The target was N-acetylmuramate/N-acetylglucosamine kinase from Gammaproteobacteria.

Target sequence: MLNEQTVDAYYAQSFKQLIQLQAIDGTNHFPNYSYEKLISEMELLTDWMLPSLQIQPTAEESALIKRTFAILANAALAQPQVIVHRDFHSRNLMKIAGETDLGVIDFQDAVIGADTYDLISITRDAYVQWNADRVYTWFKTFYDLLPESAKQDRDFEQFKKDADMMAIQRHIKILGIFVRLFERDGKSGYLKDLPRVMWYLLEESKPYTELQPFMQFIEARVMPKFEAKYGGYEVAA

Starting binder sequence: SEDDELDKLFDVIIKDGFFAVPPKSKKLSSLFLGQIMIELFKMYIANKGATEEEKKEAAKELKKKLKEIYRELNQ

Folding the sequences together gives this model.
């Protein structure tokens, strides 16, 4: 059972394993998590979530969205590029064997991508109610475990920004994917998670001046309709 | 036996790429899953383009290594 005392130990061991994975030379064995792929994933927000809210961006809003996606894609590409599993979820690593928990380890879907990707997949999926200070403590734990060569002259503040930018890209994608799963595929089970994912997106973006125009667009144009359709998120103390 | 259960588990993982249910230790399951994934990535890279006979030999070595890792994690 994960709780405050056991989760730190599990993540520390998971981080050591993640670092071992990142040390494997995957060059030429997996496709790159390209600029185009990062962009197309974020475009799921504009292709699925915004239409579901009956929001058509103005020309100025569309240009802002495009600039924001470029910032996030470039931030991911500027990080050290390593093997990224993309399904390295804390839930899959922490599950006890059961009737519904048989996972598929499909390493053939791995890509060469940002060294923060699998980290934020674990810490974001760790369970509802982890506050930002806790997540940043886990980022520090991972950063301190990295070999000096893998840090590539990033201090922790740069590493933290790299992780936040990667998390923002992923959460933009998730907002689009969960709406698509409902509207295209008839799978409504993920809609309940949209308010939490939106809250993470807003929280992760707060420190970064270059993301504030996008956050203002989200808060002013998107959130009123988003809360009306998908609900609000109750912040734990 | 535990060795027999491990053999069946690793045969499923190696042949199908399908992750079977690990032993009932909750703590061990998480760490063992992570270590299995690391070894599968290594095997995939090392055996890309290998003949069927070479893949069969690599699978035997992988199974042996996974048993060693399992025993170390259960200490």

All structures and effects on binding described here were computed, and none was tested by experiment.

## Round 1: Gly34 and Lys42

Relative to the starting baseline, Gly34→Ser with Lys42→Tyr lowered the predicted affinity. In the binder's second helix, Gly34 had grazed target Gln17 and Lys42 had rested against target Ile24. The variant could not be placed reliably. Either larger side chain may have crowded the interface, but their effects were not separated.

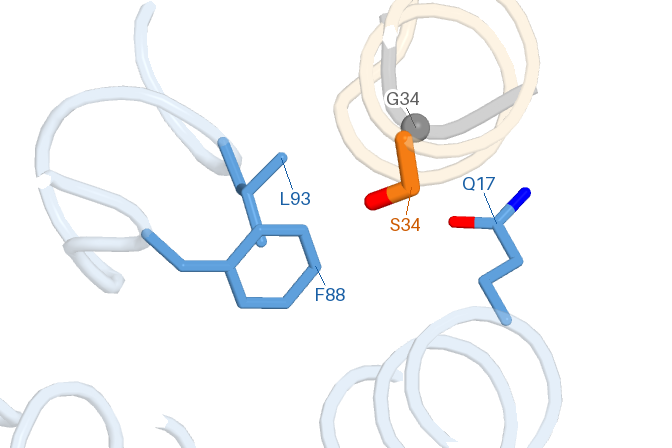
Gly34→Ser laid onto the earlier pose, with the old residue gray, the new orange, and target Gln17, Phe88 and Leu93 blue. Only one of the repeated predictions is pictured each time, with dashes for its possible hydrogen bonds; the discussion ignores those that don't recur across predictions.

## Round 2: Glu52

Glu52→Pro outperformed the baseline in predicted binding and was carried forward. Neither residue at this third-helix position touched the target steadily, and binder Ser30 lost its contact with target Tyr10. The contacts did not explain the gain.

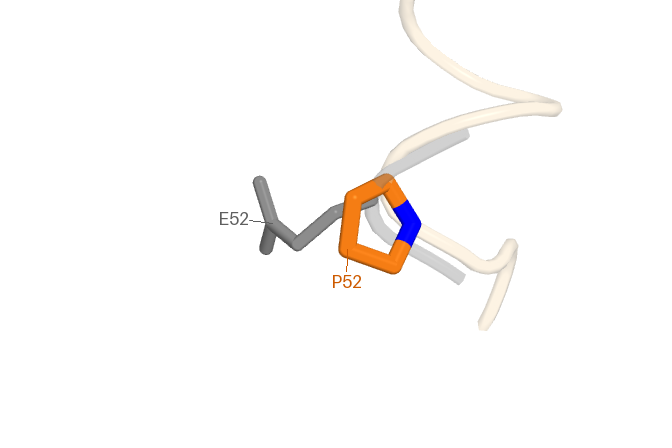
Glu52→Pro, with no target residue close enough to draw.

## Round 3: Lys48

Against the baseline, Lys48→Pro was computed to bind far worse. This loop lysine had hydrogen-bonded to the backbone of target His29, and without it no dependable binding mode emerged. Proline cannot donate a hydrogen bond and restricts the backbone, either of which may have mattered.

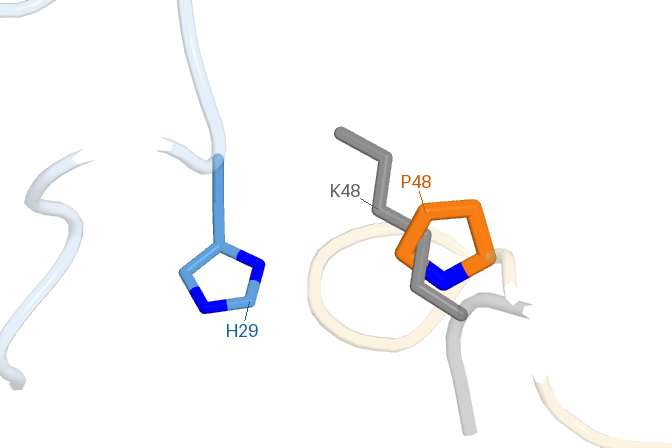
Lys48→Pro laid onto the earlier pose, beside target His29.

## Round 4: Phe41

With Phe41→Ala, affinity was expected to decrease. From the second helix, the ring had reached a largely hydrophobic pocket of target Leu21, Phe30, Ile83, His85, Phe107 and Ala110. Alanine kept only Phe107. The binder shifted and gained packing against target Ile105, Tyr10 and Gln17, apparently too little to compensate.

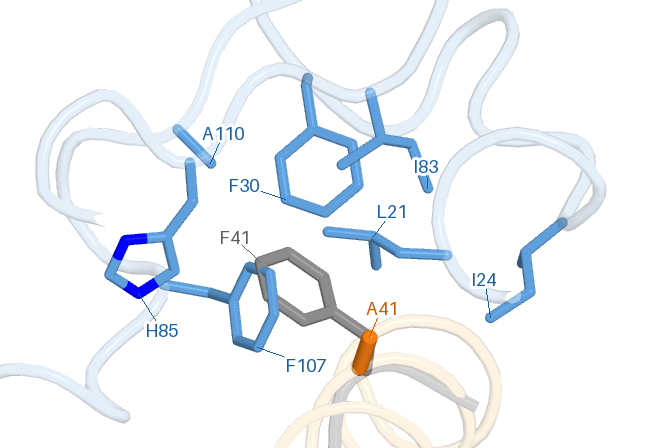
Phe41→Ala among target Leu21, Ile24, Phe30, Ile83, His85, Phe107 and Ala110.

## Round 5: Lys24

Predicted binding under Lys24→His was impaired. Neither side chain at this loop position engaged the target consistently, and binder Ser30 regained target Tyr10, so the contacts offered no clear cause.

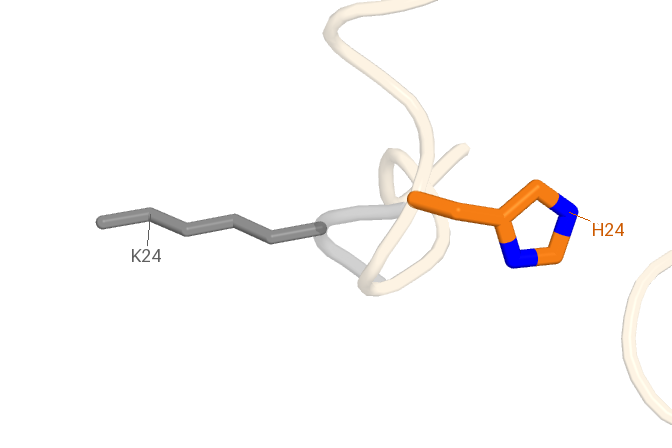
Lys24→His, with the old binder laid onto the new pose and no target residue near enough to draw.

## Round 6: Pro23

The prediction was that Pro23→Leu strengthened binding, and it joined the baseline. The loop proline had made no lasting contact, whereas leucine packed against target Ile105 and formed a backbone-to-backbone hydrogen bond with target Gly103. As the binder shifted, its Val21 made a similar bond with target Ile105, while its Lys26 and Ser30 met target Leu102 and Tyr10, respectively. Replacing proline restored a backbone NH, which plausibly helped the two loops pair.

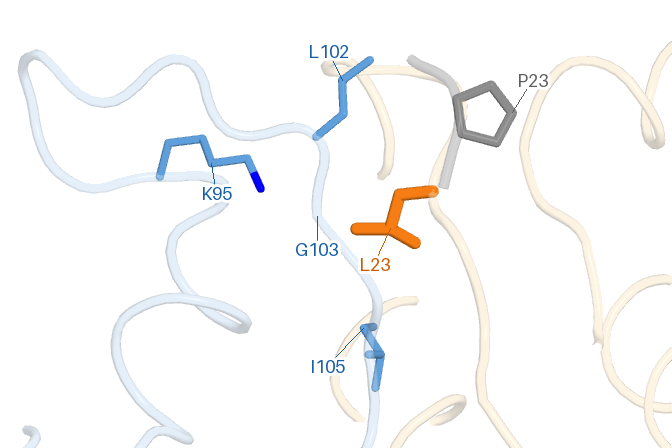
Pro23→Leu beside target Lys95, Leu102, Gly103 and Ile105.

## Round 7: Phe41

Relative to the new baseline, Phe41→Ala sharply lowered the predicted affinity. The ring had occupied the same pocket as before, and this time its removal left no credible placement, again suggesting a cost from lost packing.

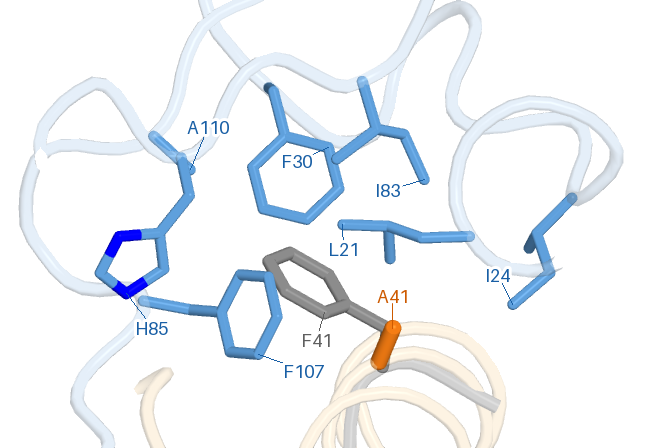
Phe41→Ala with target Leu21, Ile24, Phe30, Ile83, His85, Phe107 and Ala110.

## Round 8: Phe41 and Tyr44

The pair Phe41→Ala and Tyr44→Asn far outperformed the baseline in modeled binding, and both were kept. Ala41 retained only target Phe107 from the pocket. One helical turn away, Tyr44 had lain against target Phe30 and Phe107, whereas asparagine merely brushed Phe107. Binder Phe18 also lost contact with that residue.

Comparison with the preceding round showed that Asn44 turned the Ala41 variant from a large loss into a large gain, although it was never tried alone. Shrinking both aromatic residues may have let the helix sit more comfortably, but the reduced contacts did not themselves explain the result.

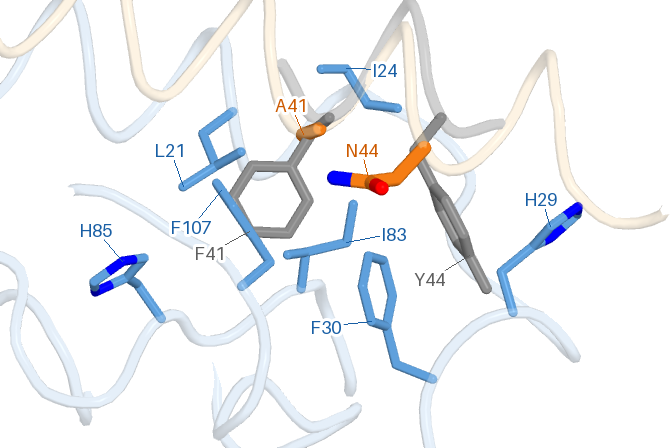
Phe41→Ala and Tyr44→Asn among target Leu21, Ile24, His29, Phe30, Ile83, His85 and Phe107.

## Round 9: Gln35

Against the baseline, Gln35→Asn came out far worse in predicted binding. The second-helix glutamine had only skimmed target Gln17 and Gln20, yet the variant had no well-defined pose. Such light contacts explained little, though asparagine's lower helix propensity may have contributed.

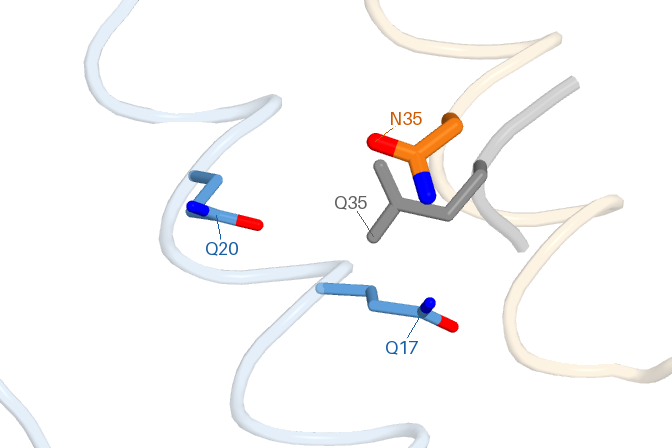
Gln35→Asn near target Gln17 and Gln20.

## Round 10: Ile38

With Ile38→Ser, affinity was expected to fall steeply. Isoleucine had packed the second helix against Gln17 and Gln20 of a target helix, and the variant's placement was uncertain. Small, polar serine probably could not cover the aliphatic portions of those glutamines.

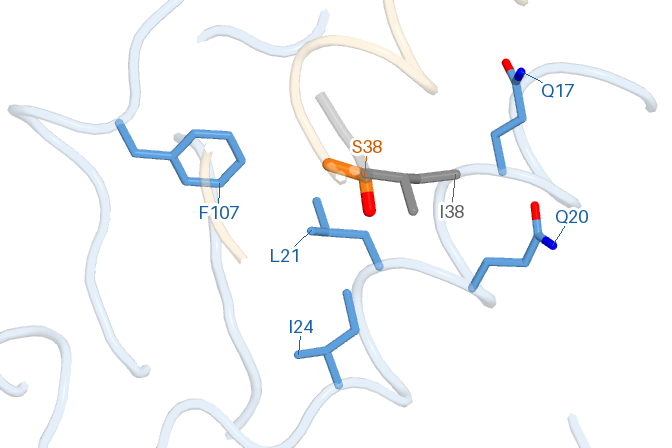
Ile38→Ser laid onto the earlier pose, with target Gln17, Gln20, Leu21, Ile24 and Phe107.

## Round 11: Lys48

Modeled binding under Lys48→Pro was again severely impaired. In this baseline, the lysine hydrogen-bonded to the backbone of target Asn28 and leaned on target His29. Proline gave no reliable complex, consistent with a need for a donor or a more flexible backbone here.

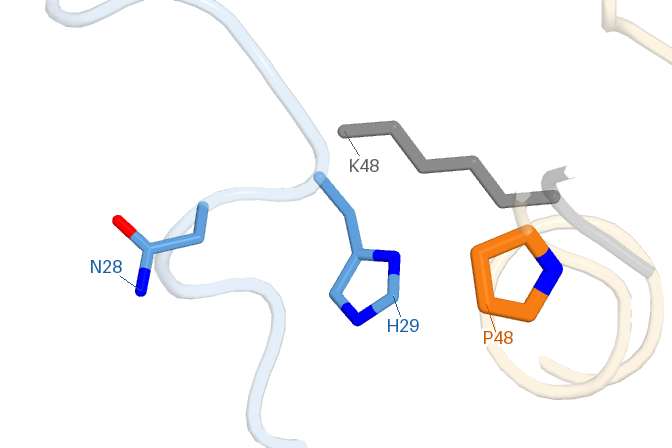
Lys48→Pro beside target Asn28 and His29.

## Round 12: Val21

The estimate was that Val21→Ile left binding about unchanged, and the baseline stood. The loop's hydrogen bond to target Ile105 survived, as suited an interaction between backbones. Binder Leu33 lost its packing against the same residue at no evident cost.

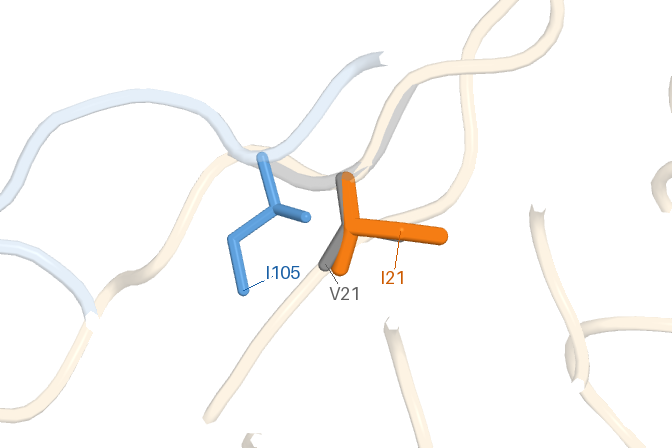
Val21→Ile beside target Ile105.

## Round 13: Pro22 and Gly34

Relative to the baseline, Pro22→Ile with Gly34→Ser greatly lowered the predicted affinity. Loop residue Pro22 had lightly touched target Gly103 and Val104, as Gly34 had target Gln17. No convincing pose remained. Both variants containing Ser34 had now fared poorly, hinting at limited room there, but neither isolated that substitution.

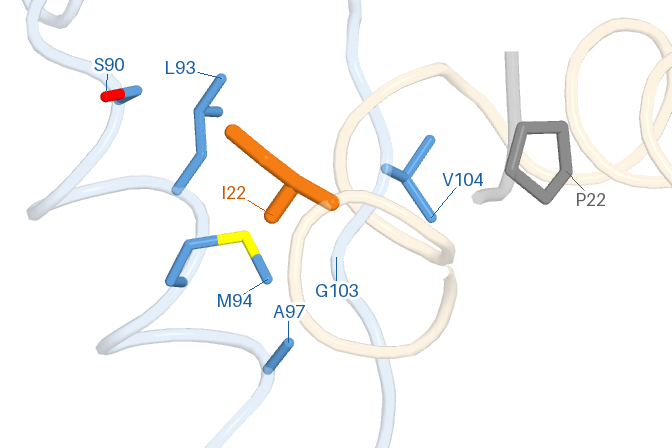
Pro22→Ile laid onto the earlier pose, with target Ser90, Leu93, Met94, Ala97, Gly103 and Val104.

## Round 14: Ser30 and Met37

The pair Ser30→Tyr and Met37→Phe fell far short of the baseline in computed binding. In the second helix, Tyr30 kept target Tyr10 and added His89 and Met94, with a backbone hydrogen bond to His89. Phe37 kept target His85 and Phe107 but exchanged Phe88 and Ile105 for Leu21 and Ala110.

The binder shifted and gained some packing elsewhere, but its Val21 and Leu23 lost their backbone hydrogen bonds, and Leu23 left target Ile105. The bulkier rings seemed to have made new contacts at the expense of more valuable loop pairing.

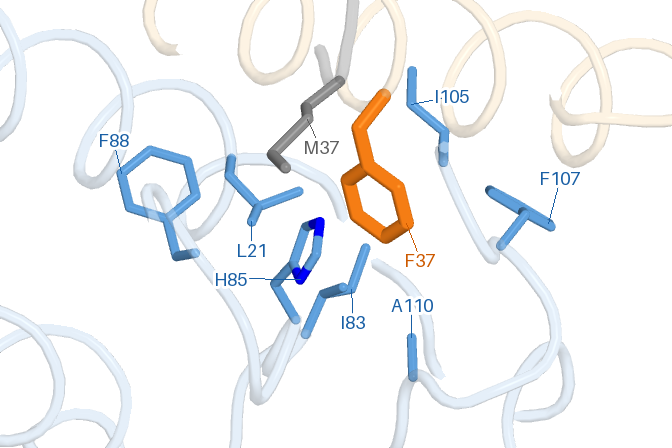
Met37→Phe among target Leu21, Ile83, His85, Phe88, Ile105, Phe107 and Ala110.

## Round 15: Ile36

Against the baseline, Ile36→Met was roughly equivalent in predicted binding and was not retained. Both side chains reached target Ile105 from the second helix, suggesting that either hydrophobic shape served. Binder Lys15 and Phe18 gained contacts with target Gln108, while binder Leu33 lost target Ile105.

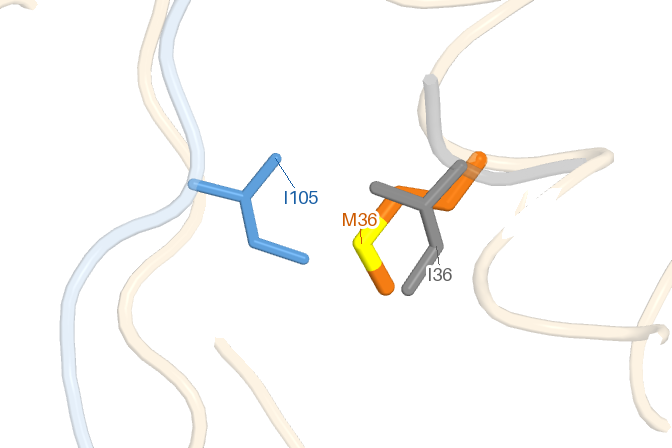
Ile36→Met beside target Ile105.

## Round 16: Asp16

With Asp16→Asn, a large decrease in affinity was expected. This loop aspartate had no persistent target contact, yet the variant could not be positioned with confidence. The contacts gave no explanation, although the charge may have supported the binder's own structure.

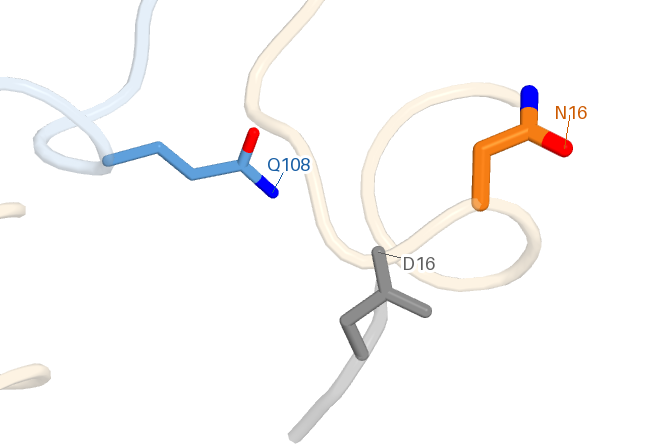
Asp16→Asn laid onto the earlier pose, near target Gln108.

## Round 17: Phe19 and Met37

Predicted binding under Phe19→Pro and Met37→Glu was heavily impaired. Phe19, in a binder strand, had just reached target Asp106, while Met37 had nestled among target His85, Phe88, Ile105 and Phe107. No trustworthy pose emerged. Proline could have disrupted the strand, and glutamate could have buried a charge in largely nonpolar surroundings, but neither was tested alone.

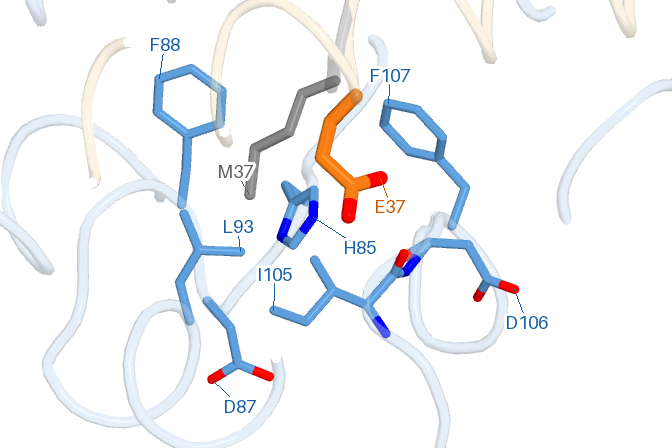
Met37→Glu among target His85, Asp87, Phe88, Leu93, Ile105, Asp106 and Phe107.

## What the predictions favored

The best design carried Pro23→Leu, Phe41→Ala, Tyr44→Asn and Glu52→Pro. It was predicted to bind far better than the start, with a confidently modeled interface.

Final binder sequence: SEDDELDKLFDVIIKDGFFAVPLKSKKLSSLFLGQIMIELAKMNIANKGATPEEKKEAAKELKKKLKEIYRELNQ

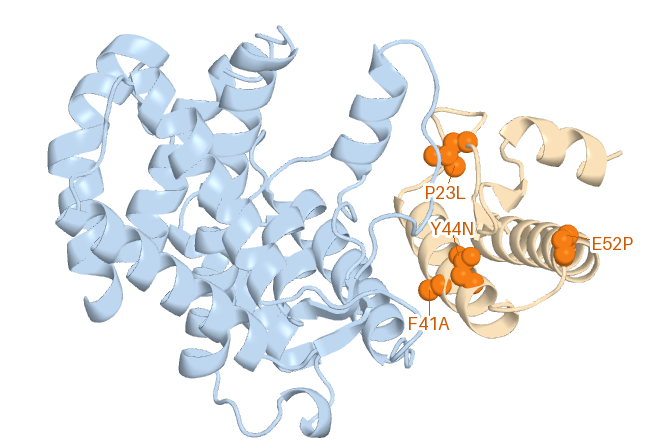
The final complex, with the target pale blue, the binder pale orange and the side chains that differ from the start as orange spheres.

The predictions favored a binder loop whose backbone paired with target Ile105 and Gly103, with valine or isoleucine at position 21 and leucine rather than proline at 23. Along the second helix, they favored nonpolar side chains: isoleucine or methionine at 36 against target Ile105, Met37 and Leu40 around target Ile105 and Phe107, and Ile38 against target Gln17 and Gln20. Binder Ile45 covered target His29 and Phe30, and binder Lys48 supplied a hydrogen bond to the neighboring target backbone. Leu40 and Ile45 were never varied, so their roles rested on contacts alone.

Smaller residues at binder positions 41 and 44 were favored together, whereas Ala41 alone was disfavored. The predictions also argued against Pro48, Ser38, Asn35, Asn16 and His24 in the binder, and against the tested pairs that enlarged Gly34 or put a ring or a charge at 37. Added packing was not favored when it came with loss of the loop's backbone pairing.